The target is a hemerythrin-like domain-containing protein from Herbaspirillum. Its site is a largely helical surface where nonpolar side chains lie among charged ones, and the binder is an 89-residue minibinder. All structures and effects reported here are computed predictions, not measurements.

Target sequence: MVPSADRVVSLAPSGDNPPLAQRIPALLAEMDAEHREVLESVAALAVVPPTQFAAAYGALVAQIEQGFREEEKMMDAIGYSEIRAHRRDHAELLALLHRLRPYLEDGNAPLADIVMGMIPAMLVRHMAGMDQALALALRMQGGAAERH

Starting binder sequence: SKVKKNFIKTFKKLAKLAKKISGIIIKGDLDDDEEDEKLLKKFEKAIKQAIKVAQAYAKDPKHGPVLYKALILLLDAYLDVLEEIKKKQ

This is the structural model for those sequences.
Amino acid sequence: MVPSADRVVSLAPSGDNPPLAQRIPALLAEMDAEHREVLESVAALAVVPPTQFAAAYGALVAQIEQGFREEEKMMDAIGYSEIRAHRRDHAELLALLHRLRPYLEDGNAPLADIVMGMIPAMLVRHMAGMDQALALALRMQGGAAERH
Amino acid sequence: SKVKKNFIKTFKKLAKLAKKISGIIIKGDLDDDEEDEKLLKKFEKAIKQAIKVAQAYAKDPKHGPVLYKALILLLDAYLDVLEEIKKKQ
């Protein structure tokens, strides 16, 4: 059994990404890991000293924003039919999170207390609803490719 | 059930607070520090109750989306009040 050297040579950078179907298990694992990491960061924010809370909050918002960008890349890659509604939910949550920031930087303790209750509630709703639907759509894409 | 009863109470509180805040903003009455603090404390209590209810229904496909939207509207209204107070200082 001898693979030809000339068959190895052909591939130009255009083949450096595996077919989408082969990447789907890794994408699902990445989404699950990002969800866990975000929730861990929320839990860590609850025990941050008050003098560090605003900075930690900003870092959490940046982490959420990056995770949303990765989800939107996944949705683009599969031609996800609900991408507009999903992006709208991302934008709505991020707009609120960014709007809160200057008040937290001013040291509004009642608002900080509210934010610590708010973020888990909103994230779990998004993850259990829209992200679960995206995960199902990703699995269906992987199953279609496996049929050959 | 007790969870459904809390949902109805929270939604009614949200509607009442939105109406009061709209009226206060229109009249420009946010200059009264004692009244502002009282309103803010009522808002904070309603938000905390709304969060509790939203958490209980976070995975519920029927009620979760409604409570999420109500929570966003309530938080936006609270921030509108904070912005008006900041502008008058």

Binder helices 2 and 3, with the loop between them, face the target. Each round mutates the working design, the best binder so far, and is compared with it. Residues cited with numbers up to 86 are the binder's, and those from 89 upward are the target's.

## Round 1

I47W with K59W ranks lower than the starting design. In helix 2, Trp47 keeps the contact with target Ile114 and adds Met118. In the loop, however, Trp59 gives up the packing of Lys59 against Val124 and Ala128, and binder Leu71 leaves Met122. These losses may outweigh the gain.

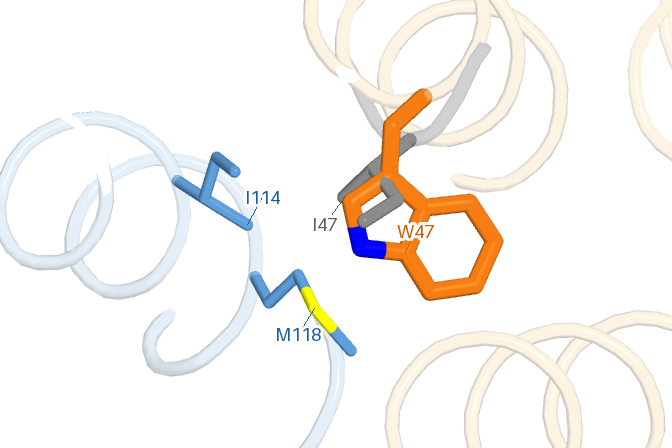
I47W is shown with target Ile114 and Met118, with the old side chain gray, the new one orange and target residues blue. Each close-up shows one of several predicted models, with close polar atoms joined by dashes; the text goes by what most predictions agree on, which may be fewer bonds.

## Round 2

I47F and Y78L together are expected to hurt greatly. Both original residues touch target Ile114, and Tyr78 in helix 3 also covers Leu111. Reshaping both may spoil the fit to this nonpolar patch, but the variant cannot be placed reliably enough to tell.

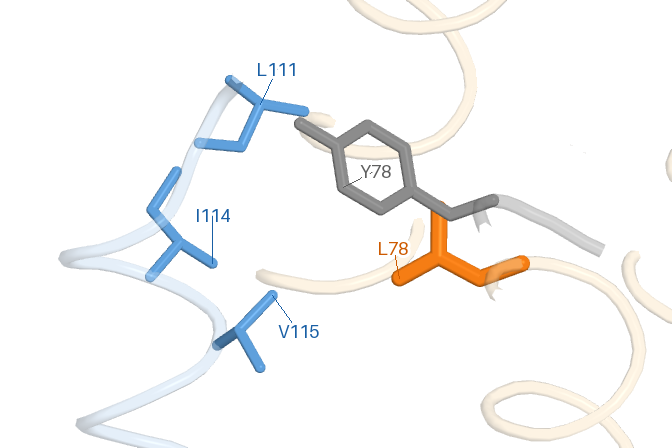
Y78L is shown with target Leu111, Ile114 and Val115.

## Round 3

The helix 3 mutations G64N, Y78R and L82I rank far lower, with no dependable model of the complex. Gly64 only grazes target Arg125, while Leu82 rests on Tyr103. Arg78 would bring a charge to Leu111 and Ile114, a plausible but unproven cause.

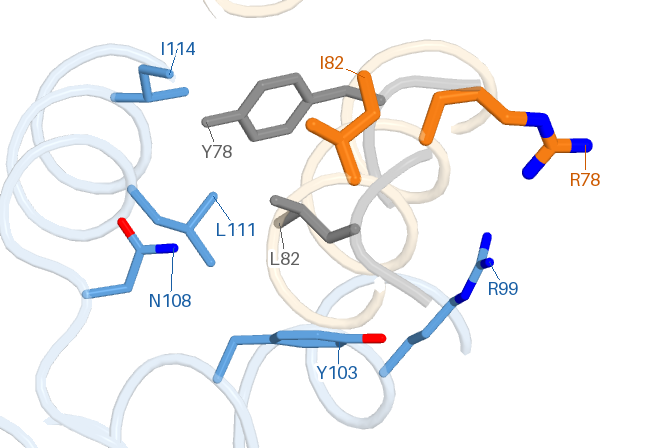
Y78R and L82I, overlaid on the earlier pose, appear with target Arg99, Tyr103, Asn108, Leu111 and Ile114.

## Round 4

Q55M plus D76N is predicted to improve binding greatly. Gln55 in helix 2 hydrogen-bonds to the target's Gly117 backbone and touches Ala121, whereas Met55 spreads over Pro120, Ala121 and Val124, a nonpolar surface suited to its flexible chain. In helix 3, Asn76 replaces a salt bridge to Arg99 with a hydrogen bond.

Target Arg125 also gains hydrogen bonds from the backbones of binder Ala58 and Asp60, and packing from Pro65. Neither mutation can be credited alone, and both enter the working design.

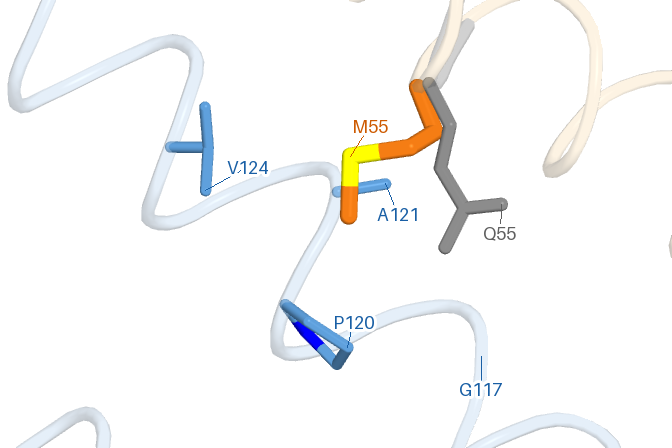
Q55M is shown with target Gly117, Pro120, Ala121 and Val124.

## Round 5

Combining E37K, Y68T and N76Q is expected to give a much weaker binder, and leaves its placement uncertain. Glu37 has no stable target contact. Tyr68 in helix 3 spans Asp89, Met122 and Arg125, and Asn76 bonds to Arg99, so a shorter threonine and a longer glutamine could disturb separate attachments.

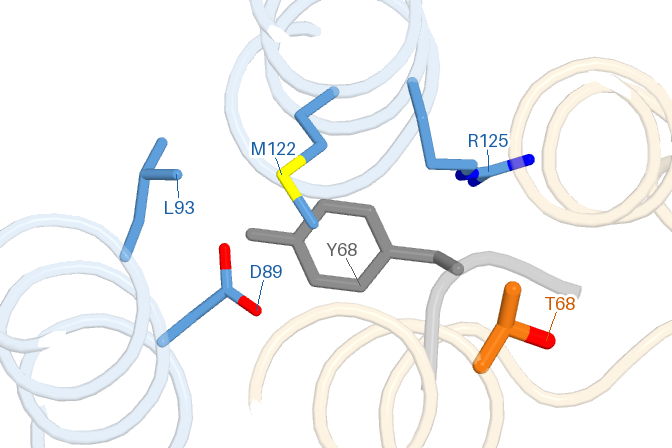
Y68T, overlaid on the earlier pose, appears with target Asp89, Leu93, Met122 and Arg125.

## Round 6

I51M, A58E and L79E rank far lower, without a credible bound arrangement. Ile51 in helix 2 covers target Ile114, Gly117 and Met118, and Ala58 lies against Val124 and Arg125. Leu79 in helix 3 sits among Arg99, Leu100, Tyr103 and Leu111, where partly burying a carboxylate is probably costly.

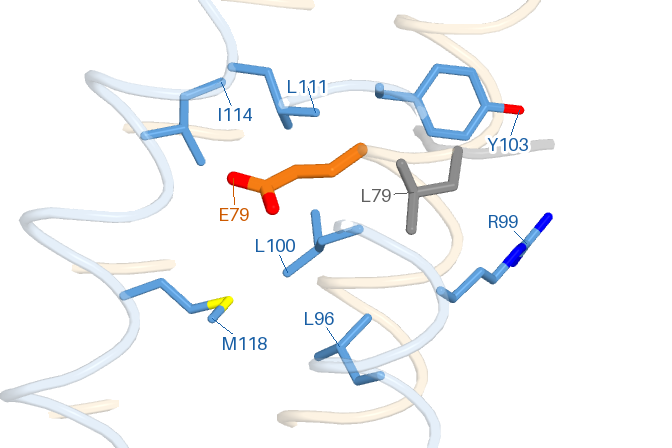
L79E, overlaid on the earlier pose, appears with target Leu96, Arg99, Leu100, Tyr103, Leu111, Ile114 and Met118.

## Round 7

P65W, Y68I and L79M are predicted to impair binding severely. Trp65 extends to target Asp89 and His126, but Ile68 loses Asp89 and Arg125, and Met79 loses Leu111. Binder Ala58 also leaves Val124 and Arg125, and Met55 leaves Pro120, suggesting that bulk at the start of helix 3 unsettles the loop.

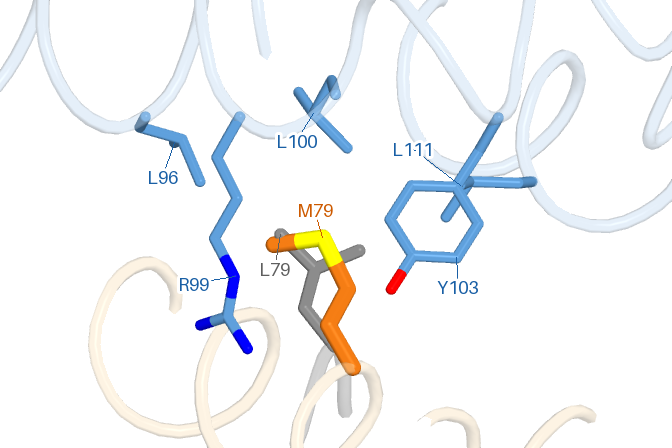
L79M is shown with target Leu96, Arg99, Leu100, Tyr103 and Leu111.

## Round 8

A46I, Y68S and L75I together are expected to help. Ile46, like the alanine before it, makes no steady target contact. Ser68 retains only Arg125 from the tyrosine's partners, while Ile75 in helix 3 adds Ile114 to Leu96 and Met118.

Elsewhere, binder Glu83 gains a hydrogen bond to Tyr103, although Lys86 loses its salt bridge to Asp106. Less bulk at 68 and a branched nonpolar residue at 75 may seat the helix better. All three mutations are carried forward.

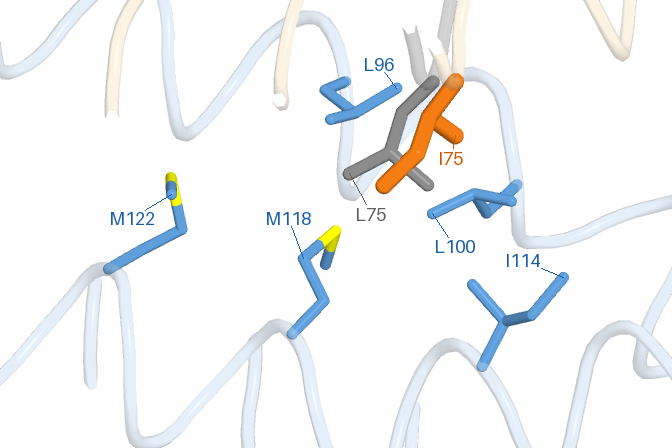
L75I is shown with target Leu96, Leu100, Ile114, Met118 and Met122.

## Round 9

With A15G, D32P and Y57F, the design ranks higher, and all three are kept. Positions 15 and 32 have no stable target contact, and residue 57 only brushes Arg125 before and after. Binder Ile75 loses Ile114, so the contacts do not explain the gain.

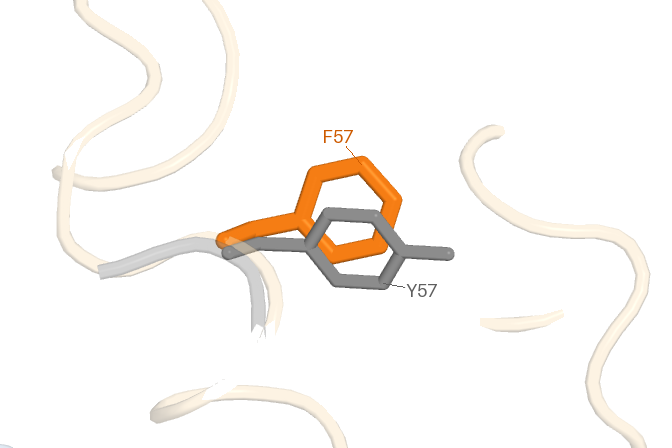
Y57F is shown, with no target residue near enough to draw.

## Round 10

A58F, G64Q and S68W are expected to hurt substantially. Gln64 now meets target Arg125 and Trp68 adds Met122, but Phe58 trades Val124 and Arg125, including the backbone hydrogen bond, for Ala121. Binder Lys59 also loses Val124 and Ala128. The larger side chains appear to displace the loop.

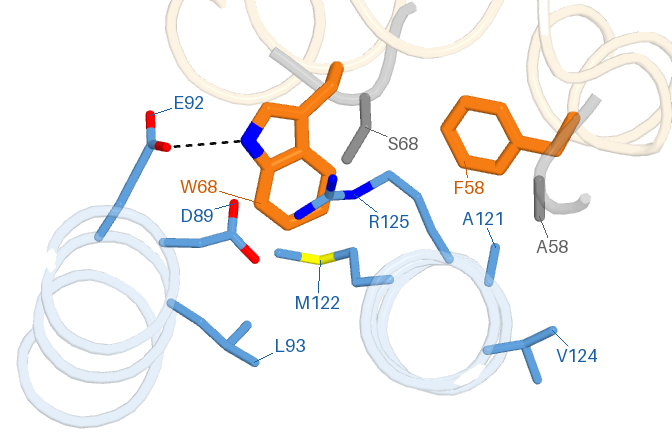
S68W and A58F are shown with target Asp89, Glu92, Leu93, Ala121, Met122, Val124 and Arg125.

## Round 11

L79W with E83F ranks far lower, and no reliable complex emerges. Tryptophan may be too large for the space Leu79 fills. One helical turn along, phenylalanine cannot reproduce the salt bridge from Glu83 to target Arg99 or its hydrogen bond to Tyr103.

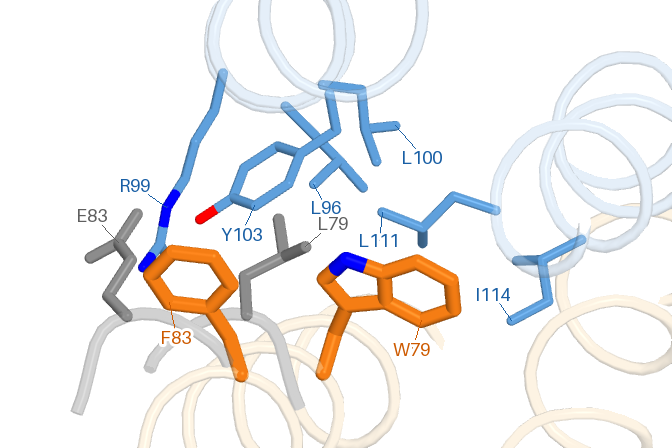
L79W and E83F, overlaid on the earlier pose, appear with target Leu96, Arg99, Leu100, Tyr103, Leu111 and Ile114.

## Round 12

A much weaker binder is expected from M55R, G64A and S68E. Arg55 abandons target Pro120 and Ala121, and Ala64 makes no steady contact. Glu68 forms a salt bridge with Arg125, but binder Ala58, Asp60 and Pro65 lose their hydrogen bonds or packing there. The new charge pair apparently does not compensate.

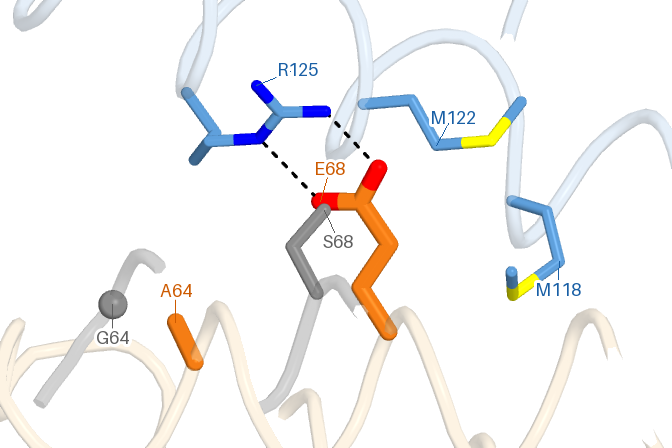
S68E and G64A are shown with target Met118, Met122 and Arg125.

## Round 13

A58T, L79V and L82M are predicted to impair binding sharply. Thr58 keeps its packing but loses the backbone hydrogen bond to target Arg125. The shorter Val79 no longer reaches Leu100 or Leu111, and Met82 also lets go of Leu111. Both the loop and the far end of helix 3 thus seem less securely held.

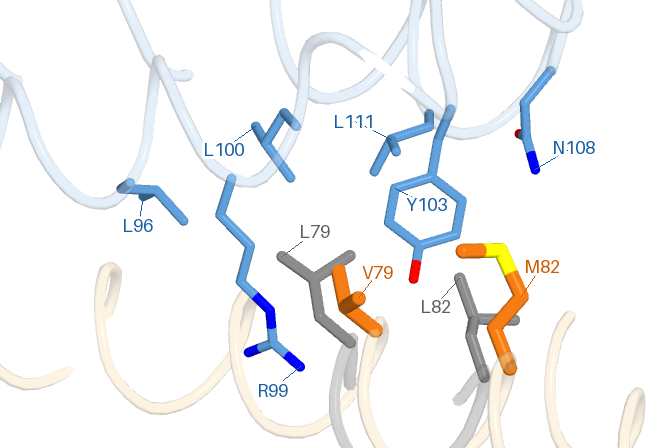
L79V and L82M are shown with target Leu96, Arg99, Leu100, Tyr103, Asn108 and Leu111.

## Round 14

The pair I51Q and M55F ranks lower. Gln51 keeps the isoleucine's partners and adds a hydrogen bond to the target's Ile114 backbone, while Phe55 still covers Pro120 and Ala121. Contacts alone do not explain the decline, though a polar amide may suit this nonpolar patch poorly.

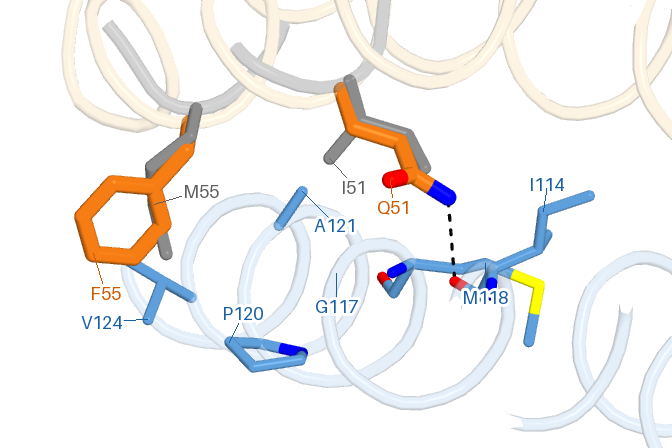
I51Q and M55F are shown with target Ile114, Gly117, Met118, Pro120, Ala121 and Val124.

## Round 15

E44K, I51M and L82M are expected to hurt. In helix 2, Lys44 replaces packing on target Pro110 with a hydrogen bond to its backbone and a salt bridge to Asp113, and Met51 keeps the existing contacts. Binder Met82 and Leu79 both lose Leu111, which may cost more than the polar contacts return.

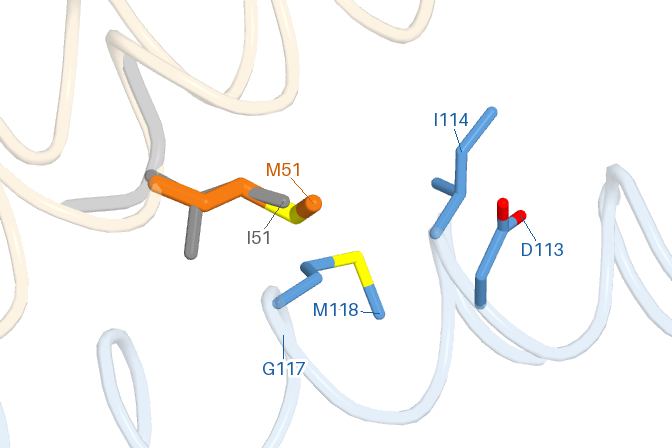
I51M is shown with target Asp113, Ile114, Gly117 and Met118.

## Round 16

V3A, M55Q and S68Y rank far lower. Position 3 has no steady target contact, and the other two mutations restore starting residues. Gln55 regains the Gly117 hydrogen bond but leaves Pro120, and Tyr68 regains Asp89 and Met122. The Ala58, Asp60 and Pro65 contacts with Arg125 that arose in round 4 recede, consistent with Met55 helping to position the loop.

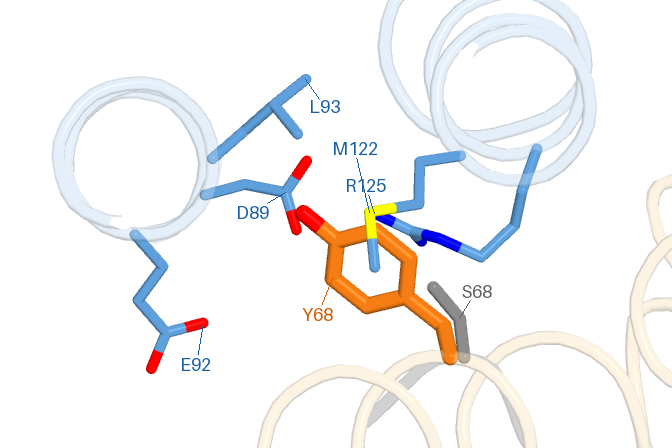
S68Y is shown with target Asp89, Glu92, Leu93, Met122 and Arg125.

## Round 17

E44D with I51M is predicted to impair binding markedly. The shorter Asp44 scarcely reaches target Pro110, and Met51 now holds only Ile114. Binder Lys48 loses its salt bridge to Asp113, and Asp60 its bond to Arg125, suggesting that helix 2 shifts. Met51 keeps its contacts in round 15, so its effect may depend on the accompanying mutations.

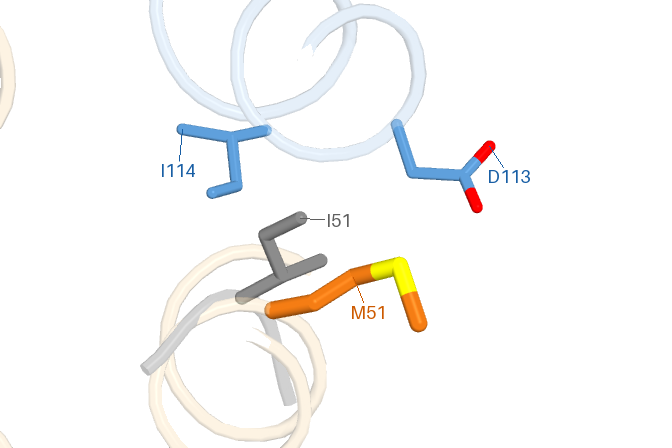
I51M is shown with target Asp113 and Ile114, with the old binder overlaid on the new pose.

## Round 18

P65E, E83R and K86A are expected to hurt greatly, leaving the bound arrangement unresolved. Pro65 packs against target Arg125, while Lys86 hardly reaches Asp106. Arg83 reverses the charge facing Arg99, plausibly turning attraction into repulsion.

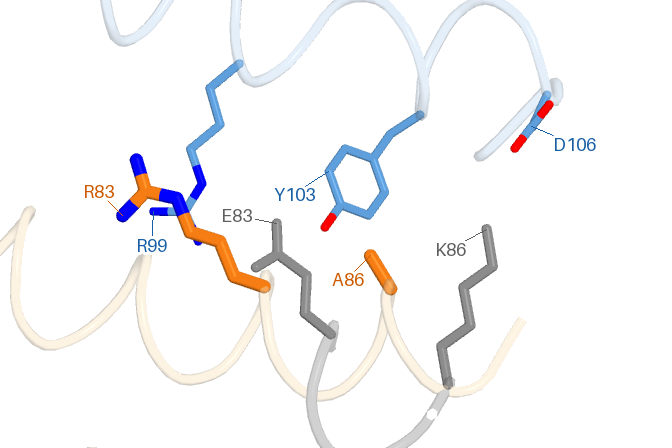
E83R and K86A, overlaid on the earlier pose, appear with target Arg99, Tyr103 and Asp106.

## Round 19

M55F with L74A ranks far lower. Phe55 retains target Pro120 and Ala121, and position 74 has no steady target contact. Ser68 gains a hydrogen bond to Arg125, but Ala58 and Asp60 lose theirs. Those bonds survive Phe55 in round 14, so trimming Leu74 may loosen the binder's own packing.

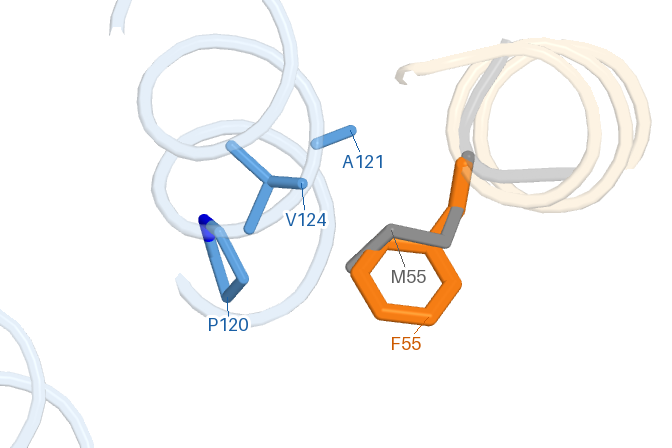
M55F is shown with target Pro120, Ala121 and Val124.

## What the predictions favor

The best design is the one from round 9, carrying A15G, D32P, A46I, Q55M, Y57F, Y68S, L75I and D76N. It ranks far higher than the start, and its interface is predicted with confidence.

Final binder sequence: SKVKKNFIKTFKKLGKLAKKISGIIIKGDLDPDEEDEKLLKKFEKIIKQAIKVAMAFAKDPKHGPVLSKALILLINAYLDVLEEIKKKQ

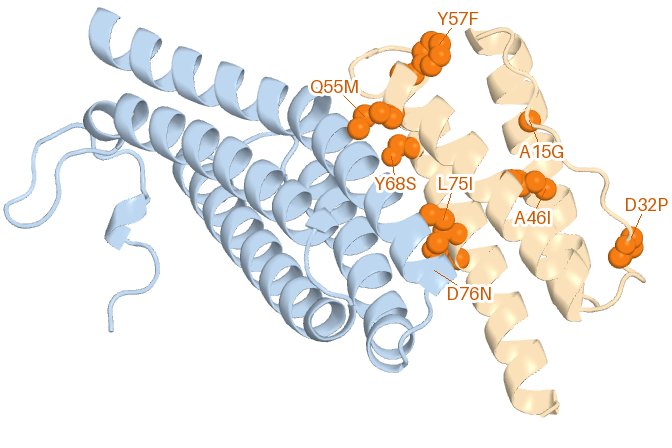
The final complex shows the target in pale blue, the binder in pale orange and side chains that differ from the start as orange spheres.

Because mutations come in groups, preferences at single positions remain inferences. The predictions favor medium-sized nonpolar side chains at the center: binder Ile47 and Ile51 on target Ile114, Met55 on Pro120 and Ala121, and Leu71, Ile72 and Ile75 across Leu96, Met118 and Met122. Tyr78, Leu79 and Leu82 cover Leu111, with the leucines also meeting Tyr103.

Around this center, they favor polar Asn76 and acidic Asp80 and Glu83 facing target Arg99, with Lys48 and Lys69 paired to Asp113 and Glu92. Near Arg125, they favor compact Ala58, Gly64, Pro65 and Ser68, which appear to leave room for the loop's backbone hydrogen bonds, while Lys59 lies along Val124 and Ala128.

The changes to avoid are added bulk around that loop, charge at 55, 78 or 79, a different size at 79, and loss of the acid at 83. An extra salt bridge or hydrogen bond is not expected to help when it comes at the expense of nonpolar packing or the loop's hold on Arg125.